Designing a minibinder against YceD

The surface this binder covers lies mostly near the N-terminus of its target, where an extended loop leads through a short helical stretch into a strand. It offers exposed backbone, a cluster of hydrophobic side chains and a few charges, with a loop from much later in the chain alongside. The target is large ribosomal RNA subunit accumulation protein YceD, from Gammaproteobacteria.

Target sequence: MNQTLPVHLNFAQKAKIGFEIQGKLPIKQLKRLSESLLSNDGDLTVELKFDRIGPVPFIVGHITAQLELKCQRCMQSMAHPVDLHFKLGMVQKEEQIEKLPEDMEPYLIETDNNHLPDMLEEELLLALPLVAMHEFDCSDYLQKQVLEQQDEVEKPEEKENPFSVLKDLL

Starting binder, with 66 residues: QELTRQEYYYLLFSLQNEFYEIGDEENASTVHRIGDMLEDMSPDEIVAEYKLAKQRLAEAKAAAAQ

In silico complex, binder last:
Amino acid sequence: MNQTLPVHLNFAQKAKIGFEIQGKLPIKQLKRLSESLLSNDGDLTVELKFDRIGPVPFIVGHITAQLELKCQRCMQSMAHPVDLHFKLGMVQKEEQIEKLPEDMEPYLIETDNNHLPDMLEEELLLALPLVAMHEFDCSDYLQKQVLEQQDEVEKPEEKENPFSVLKDLL
Amino acid sequence: QELTRQEYYYLLFSLQNEFYEIGDEENASTVHRIGDMLEDMSPDEIVAEYKLAKQRLAEAKAAAAQ
């Protein structure tokens, strides 16, 4: 299950034979995506099926990952889960895009030496939020952290101990 | 038990990536082409090509280490 994905692959030839592949791709290999992340640690989990419908070669993909983004509201890290499905129709010329089935995104291929991480990275970049923000109200995050430190000084009781709270929640 | 064709695909992918990592684009391209032909190769041919590619990687790594 933790197989290595190729850097280069003949997408059209694999679509001709109905090729399926799954594996992991280190996020560090995705240079453009990494520029948007606070950390490039971790891996993508990728499942791809190459296939054809009539004369149209296509790729069905599923990417899961946990990305570390910088929240643009509070400027702290935020976990951004990815569960991305996509379907790409391969075209050699832009004129062929209008002939693709409606459910396929166009993907231009010019050679038989296609760069797999670049394709995955493009799909991920399209799926990222334009403005990354926590789903909760985090506008007071830094101020709340300062107040919690002050509360710790005024409340040295074990009842306010973080471990005590965790026990009550378990 | 003998490896499946799918397992050889994954082994060849790994070799291809290692050749790219050490900058050996010629051998990386050779492994890529072997992968394109794998469906037309006999089991004996697959084993032979894989073993040869592994040996070339070992030789390339030894040369890079000197």
């Amino acid at each position: 299950m933790n197989q290595t994905l190729p850097v280069h692959l003949n997408f059209a030839q694999k679509a001709k034979i109905g090729f399926e592949i799954q594996g992991k791709l280190p996020i560090k290999q995705l240079k453009r995506l990494s520029e948007s992340l606070l950390s490039n640690d971790g891996d993508l989990t990728v499942e791809l099926k190459f296939d054809r419908i009539g004369p149209v070669p296509f790729i069905v993909g599923h990417i899961t990952a946990q990305l570390e983004l910088k929240c643009q509201r509070c400027m702290q890290s935020m976990a951004h889960p990815v569960d991305l499905h996509f379907k790409l129709g391969m075209v050699q010329k832009e004129e062929q895009i209008e002939k693709l089935p409606e459910d396929m995104e166009p993907y231009l291929i010019e050679t038989d030496n296609n760069h797999l991480p670049d394709m995955l990275e493009e799909e991920l970049l399209l799926a990222l939020p334009l403005v990354a923000m926590h789903e909760f109200d985090c506008s007071d995050y830094l101020q709340k952290q300062v107040l919690e430190q002050q509360d710790e000084v005024e409340k040295p009781e074990e009842k306010e101990n973080p471990f005590s709270v965790l026990k009550d929640l378990l | 038990q003998e490896l499946t064709r799918q397992e050889y695909y994954y082994l060849l992918f790994s070799l291809q990536n290692e050749f790219y990592e050490i900058g050996d684009e010629e051998n990386a391209s050779t492994v890529h082409r072997i992968g394109d032909m794998l469906e037309d190769m006999s089991p004996d041919e697959i084993v032979a090509e894989y073993k040869l590619a592994k040996q070339r990687l070992a030789e390339a790594k030894a040369a890079a280490a000197q």

The binder meets this surface with its first and second helices. Each step makes a substitution in the template, meaning the best design so far, and is judged against it. Nothing here is measured in an experiment: all structures and binding effects are computational predictions.

Q: What happens with L52E, in the binder's third helix?

A: By the model, the variant is about as likely to bind as the template. Neither leucine nor glutamate makes a lasting contact with the target, which probably explains why a new charge matters so little here. The template keeps L52.

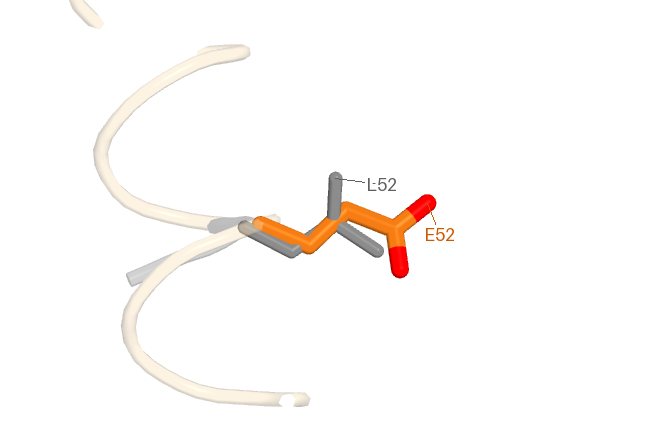
L52E, with the old side chain gray and the new one orange; target residues, blue in close-ups, are too distant to appear. In every panel, a dashed line is a polar contact in that particular model; the text counts only contacts that most of the models share.

Q: What does D36H do in the second helix?

A: It makes binding far less likely, by the model. In the template, D36 rests against target N10, hydrogen bonds to it and forms a salt bridge with target K14, despite the like charge of target D112 nearby. With histidine, the binder has no reliable placement. The bulkier ring may fit poorly among these polar neighbors, and D36 stays.

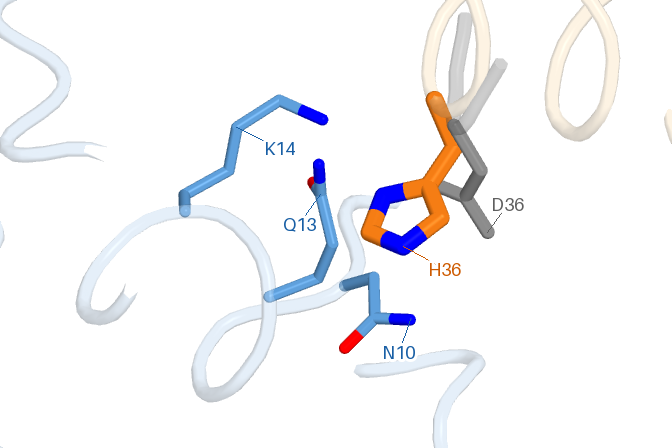
D36H overlaid on the template's pose, with target N10, Q13 and K14.

Q: How does Y9D, in the first helix, fare?

A: The model finds this variant much less likely to bind. Binder Y9 lies against target K14 and F19, and an aromatic ring suits both a lysine's hydrocarbon stem and another ring. Aspartate leaves the pose uncertain, presumably because a short, charged side chain cannot cover that surface. Tyrosine is retained.

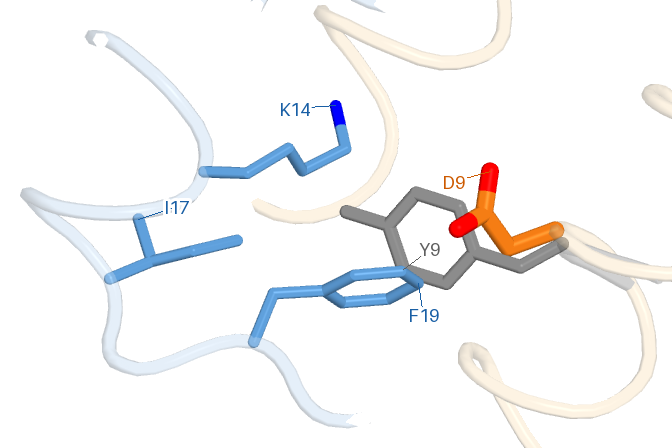
Y9D superimposed on the template's pose, beside target K14, I17 and F19.

Q: And E39S, in the second helix?

A: The predicted likelihood of binding hardly moves. Binder E39 leans on target I17, whereas serine only grazes target Q13 and I17. Elsewhere, binder N17 gains packing against target V7. Either the glutamate's contact is worth little or the changes offset each other, and the template stays as it is.

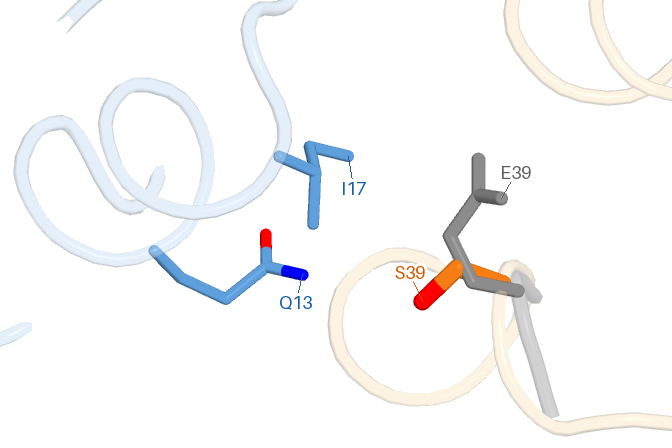
E39S with target Q13 and I17.

Q: What follows from Q16Y, in the first helix?

A: Binding becomes far less likely in the model. Binder Q16 lies along target H8 and hydrogen bonds to its backbone. The tyrosine variant finds no convincing pose, perhaps because its rigid ring cannot put a polar group where the flexible glutamine puts its amide. Q16 remains.

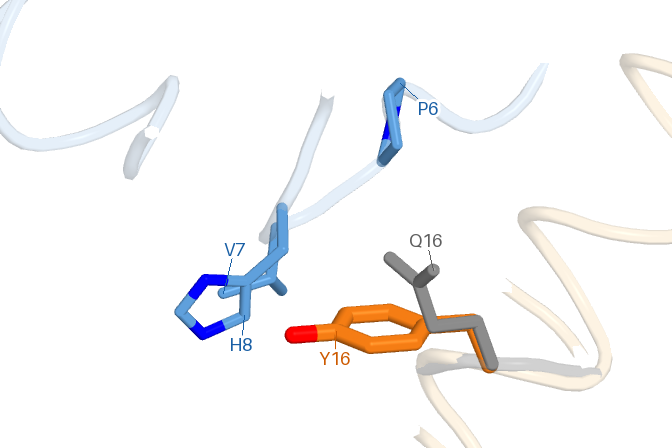
Q16Y laid onto the template's pose, near target P6, V7 and H8.

Q: Suppose the first helix takes F13V?

A: That design is much less likely to bind, by the model. Binder F13 nestles among target P6, L9, F19 and I21, the hydrophobic cluster, and with valine the complex is no longer predicted with confidence. Valine is also nonpolar, so the position seems to need the ring's reach and shape as well. The substitution is dropped.

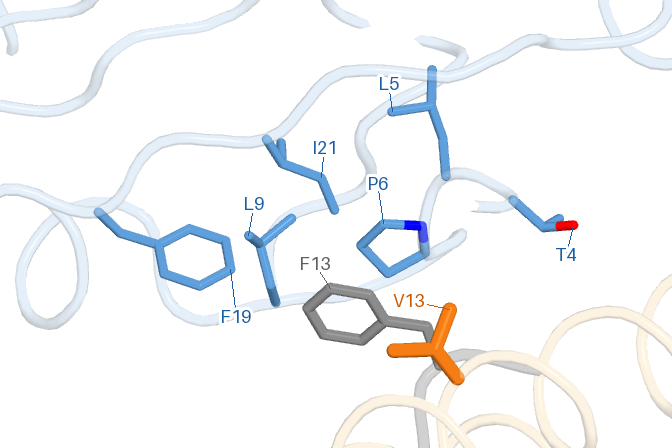
F13V among target T4, L5, P6, L9, F19 and I21.

Q: What about S14T, one position along?

A: The model sees binding as roughly equally likely. Binder S14 has no consistent partner on the target, and threonine merely brushes target T4. Its extra methyl group apparently covers too little surface to matter, so serine stays.

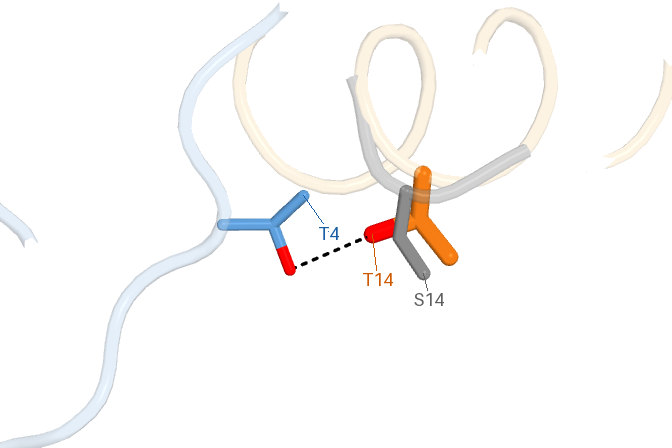
S14T next to target T4.

Q: How does the first helix respond to N17M?

A: The predicted chance of binding falls sharply. Binder N17 hydrogen bonds to the backbone of target L5 and V7, a job well suited to an amide that can both donate and accept. Methionine has no such group, which may be why its variant lacks a dependable pose. N17 is kept.

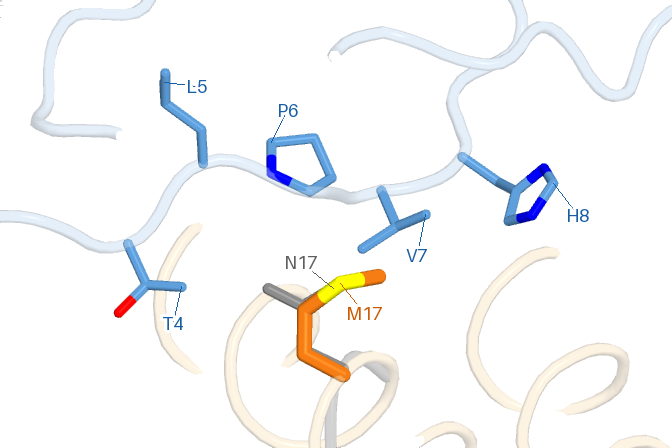
N17M overlaid on the template's pose, along target T4 through H8.

Q: And N17V, at the same position?

A: This too is far less likely to bind, by the model, and its placement is unresolved. Valine is nearer to asparagine in size, but its side chain cannot hydrogen bond to target L5 or V7. With long and short nonpolar replacements both rejected, the missing amide is the likelier cause.

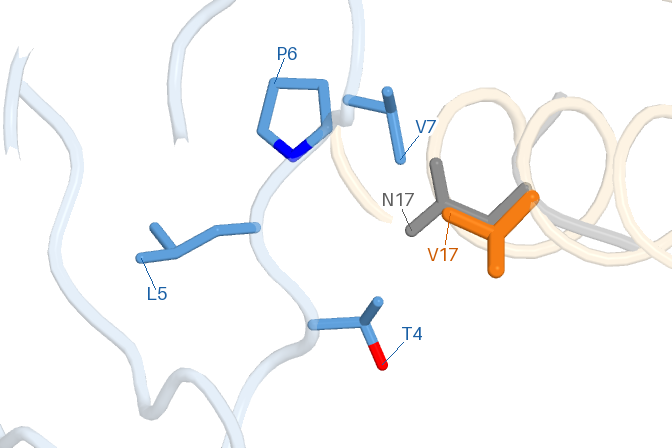
N17V set on the template's pose, with target T4, L5, P6 and V7.

Q: What does F13R bring to the first helix?

A: A design the model rates much less likely to bind. The phenylalanine's packing against target P6, L9, F19 and I21 gives way to an uncertain pose. Arginine has the length that valine lacks, but would bring a charge into nonpolar surroundings. Together the variants suggest a need for hydrophobic bulk, and F13 stays.

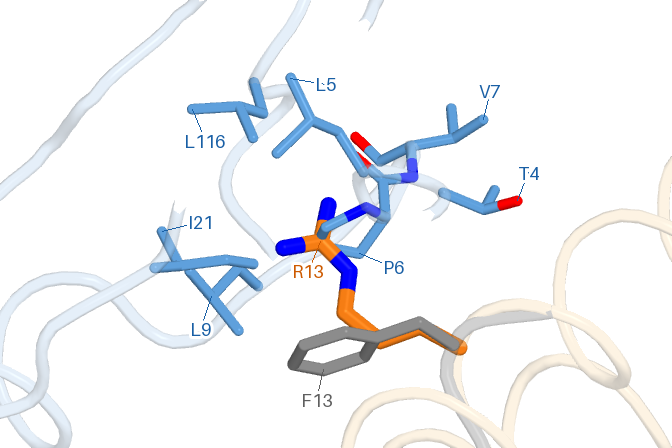
F13R overlaid on the template's pose, with target residues including P6, L9, I21 and L116.

Q: Back in the second helix, what comes of D36A?

A: By the model, binding is far less likely. Alanine's methyl group cannot reproduce the aspartate's hydrogen bond to target N10 or its pairing with target K14, and no trustworthy pose emerges. Excess bulk cannot explain this result, so the position may prefer something both compact and polar. The template is unchanged.

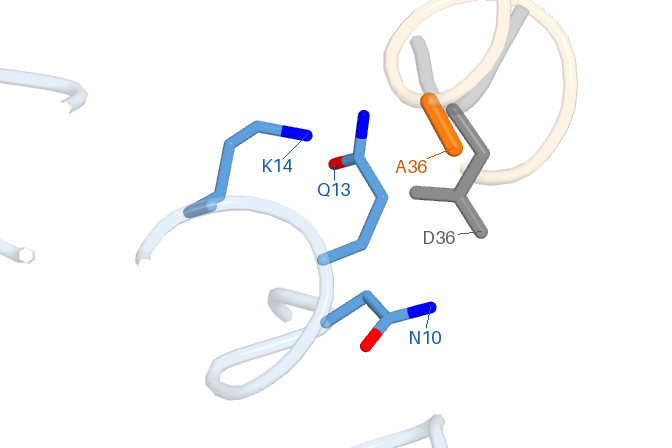
D36A superimposed on the template's pose, near target N10, Q13 and K14.

Q: What is the effect of H32F, a helical turn earlier?

A: The variant is far more likely to bind, by the model. Binder H32 sits against target H8, L9 and N10 and hydrogen bonds to the backbone of target D112. Phenylalanine gives up that bond, preserves the packing and extends it to target N113. A slightly larger, less polar ring plausibly fits this patch better and costs less to remove from water. The H32F design becomes the template.

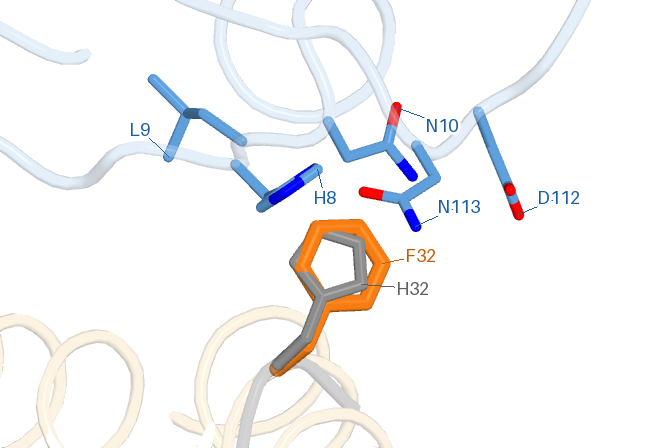
H32F with target H8, L9, N10, D112 and N113.

Q: On this template, what does D36N do?

A: It leaves binding about as likely as before in the model. Here binder D36 has its contacts with target N10 and K14, plus a hydrogen bond from its own backbone to target Q13. Asparagine retains only the backbone bond, so the salt bridge looks dispensable, at least with binder F32 present. The tolerance could reflect asparagine's similar size and polarity, the changed template, or both. D36 is carried forward.

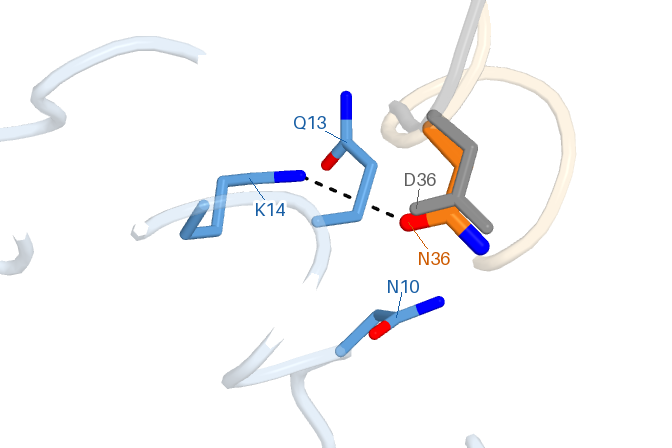
D36N beside target N10, Q13 and K14.

Q: What happens when Y9D is made with binder F32 in place?

A: Once again the model makes binding much less likely. Binder Y9 still covers target K14 and F19 in the template, and the aspartate variant cannot be placed reliably. The gain on the second helix apparently cannot replace this packing on the first, so Y9 stays.

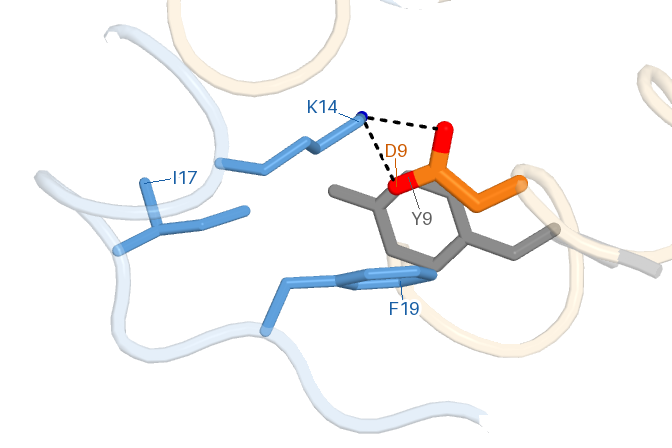
Y9D with target K14, I17 and F19.

Q: And F32P, in the second helix?

A: The likelihood of binding drops steeply, by the model. Binder F32 spreads across target H8, L9, N10 and N113, while proline yields no well-defined complex. Proline removes the aromatic surface and also lacks the backbone NH that a helix uses, and either could be responsible. The template holds on to F32.

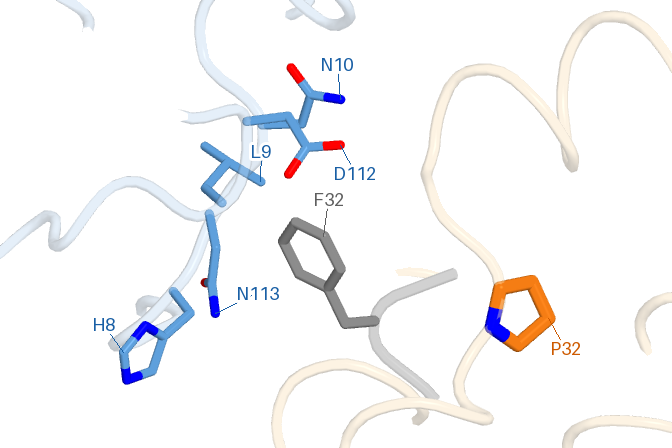
F32P laid onto the template's pose, with target H8, L9, N10, D112 and N113.

Q: How does D36P fare, further along that helix?

A: It is predicted to be far less likely to bind. The aspartate's contacts with target N10, Q13 and K14 give way to a doubtful pose. Like alanine, proline has no polar side chain, and it may distort the helix as well. It is not adopted.

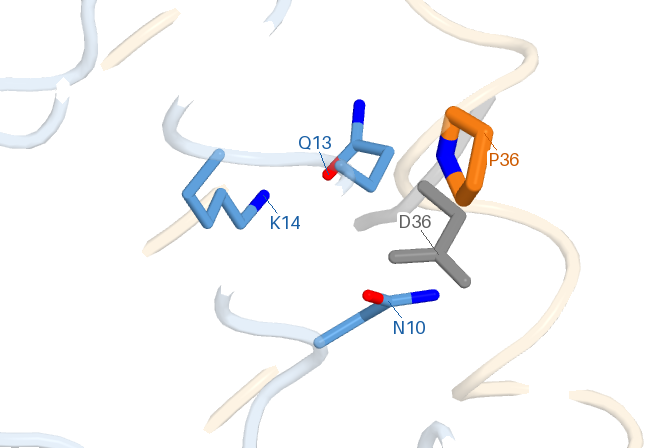
D36P near target N10, Q13 and K14.

Q: Returning to the first helix, what about N17E?

A: Binding is much less likely, according to the model. Binder N17 holds the backbone of target L5 and V7, but with glutamate no clear arrangement appears. Glutamate is longer and charged, and its carboxylate cannot donate a hydrogen bond. Taken with methionine and valine, this points to a need for the short amide itself, which the template keeps.

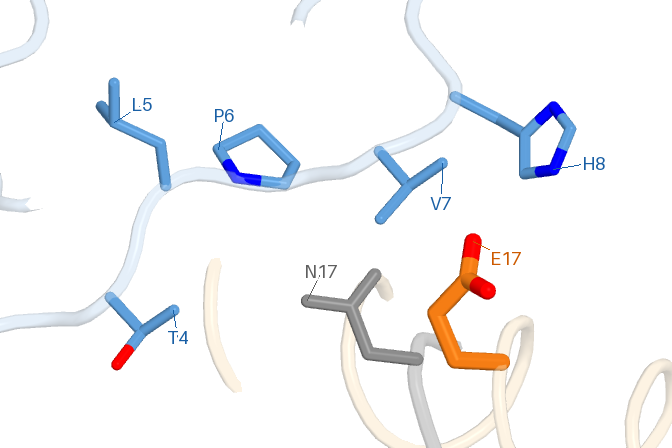
N17E alongside target T4 through H8.

Q: What does G35T do in the second helix?

A: The model finds the variant more likely to bind. Binder G35 scarcely meets target K14, whereas T35 hydrogen bonds to that lysine through its own backbone. Meanwhile, binder D36 loses its salt bridge to the same lysine. Since the new bond does not use threonine's hydroxyl, the benefit may be indirect, perhaps from a helix that is steadier without a flexible glycine. G35T joins H32F in the template.

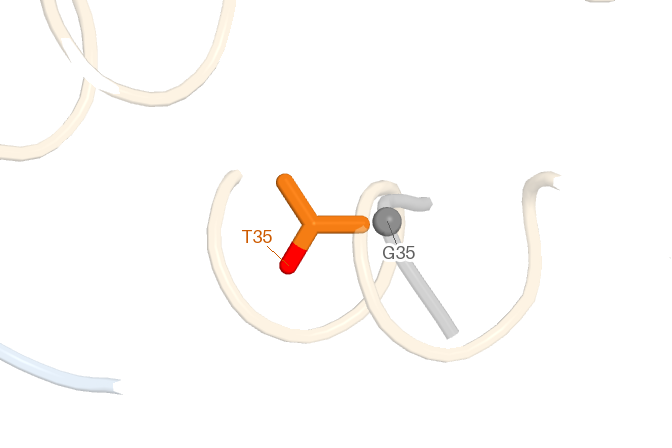
G35T, with no target residue near enough to be drawn.

Q: What comes of L12F, in the first helix?

A: The modelled chance of binding is essentially unchanged. Neither leucine nor phenylalanine keeps in touch with the target, so the added ring seems to have nothing there to cover. L12 stays.

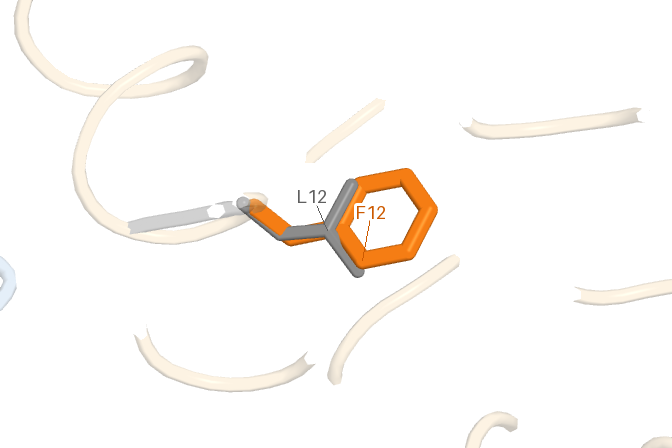
L12F, with no target residue within drawing range.

The best design overall is H32F+G35T. By the model it is far more likely to bind than the starting binder, and its interface is predicted with confidence.

Final sequence: QELTRQEYYYLLFSLQNEFYEIGDEENASTVFRITDMLEDMSPDEIVAEYKLAKQRLAEAKAAAAQ

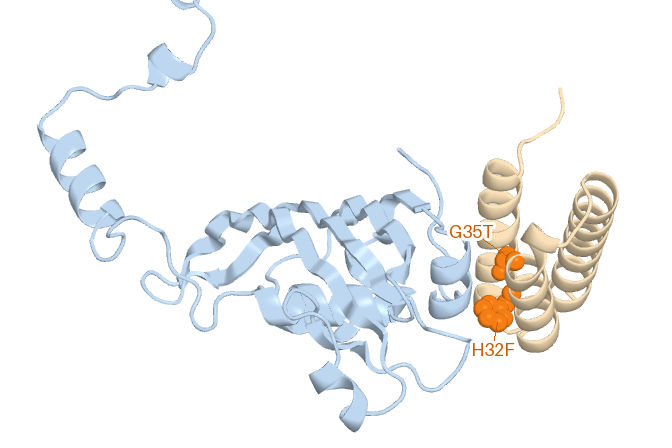
The whole final complex, with the target pale blue, the binder pale orange and the side chains changed by H32F+G35T as orange spheres.

On the binder's first helix, the predictions favor aromatic packing combined with amides that engage the target's backbone. Binder F13 supplies a large hydrophobic ring for target P6, L9 and F19, and binder Y9 covers target K14 and F19. Binder Q16 bonds to the backbone of target H8, and binder N17 to that of target L5 and V7. The binder's Q6, Y10 and Y20 also make contact, though no step tests their importance.

On the second helix, the predictions favor phenylalanine at position 32, against target H8, L9, N10 and N113, and threonine over glycine at position 35. Binder position 36 appears to suit a compact polar residue, with asparagine doing about as well as aspartate when F32 is present. Binder R33 forms a salt bridge with target D112 in the final design, but its contribution is untested.

The substitutions tried at binder positions 12, 14, 39 and 52 make little predicted difference. What the predictions disfavor is trading the rings at binder positions 9 and 13 for small or charged side chains, giving up the amides at 16 and 17, placing histidine or alanine at 36, and putting proline at 32 or 36.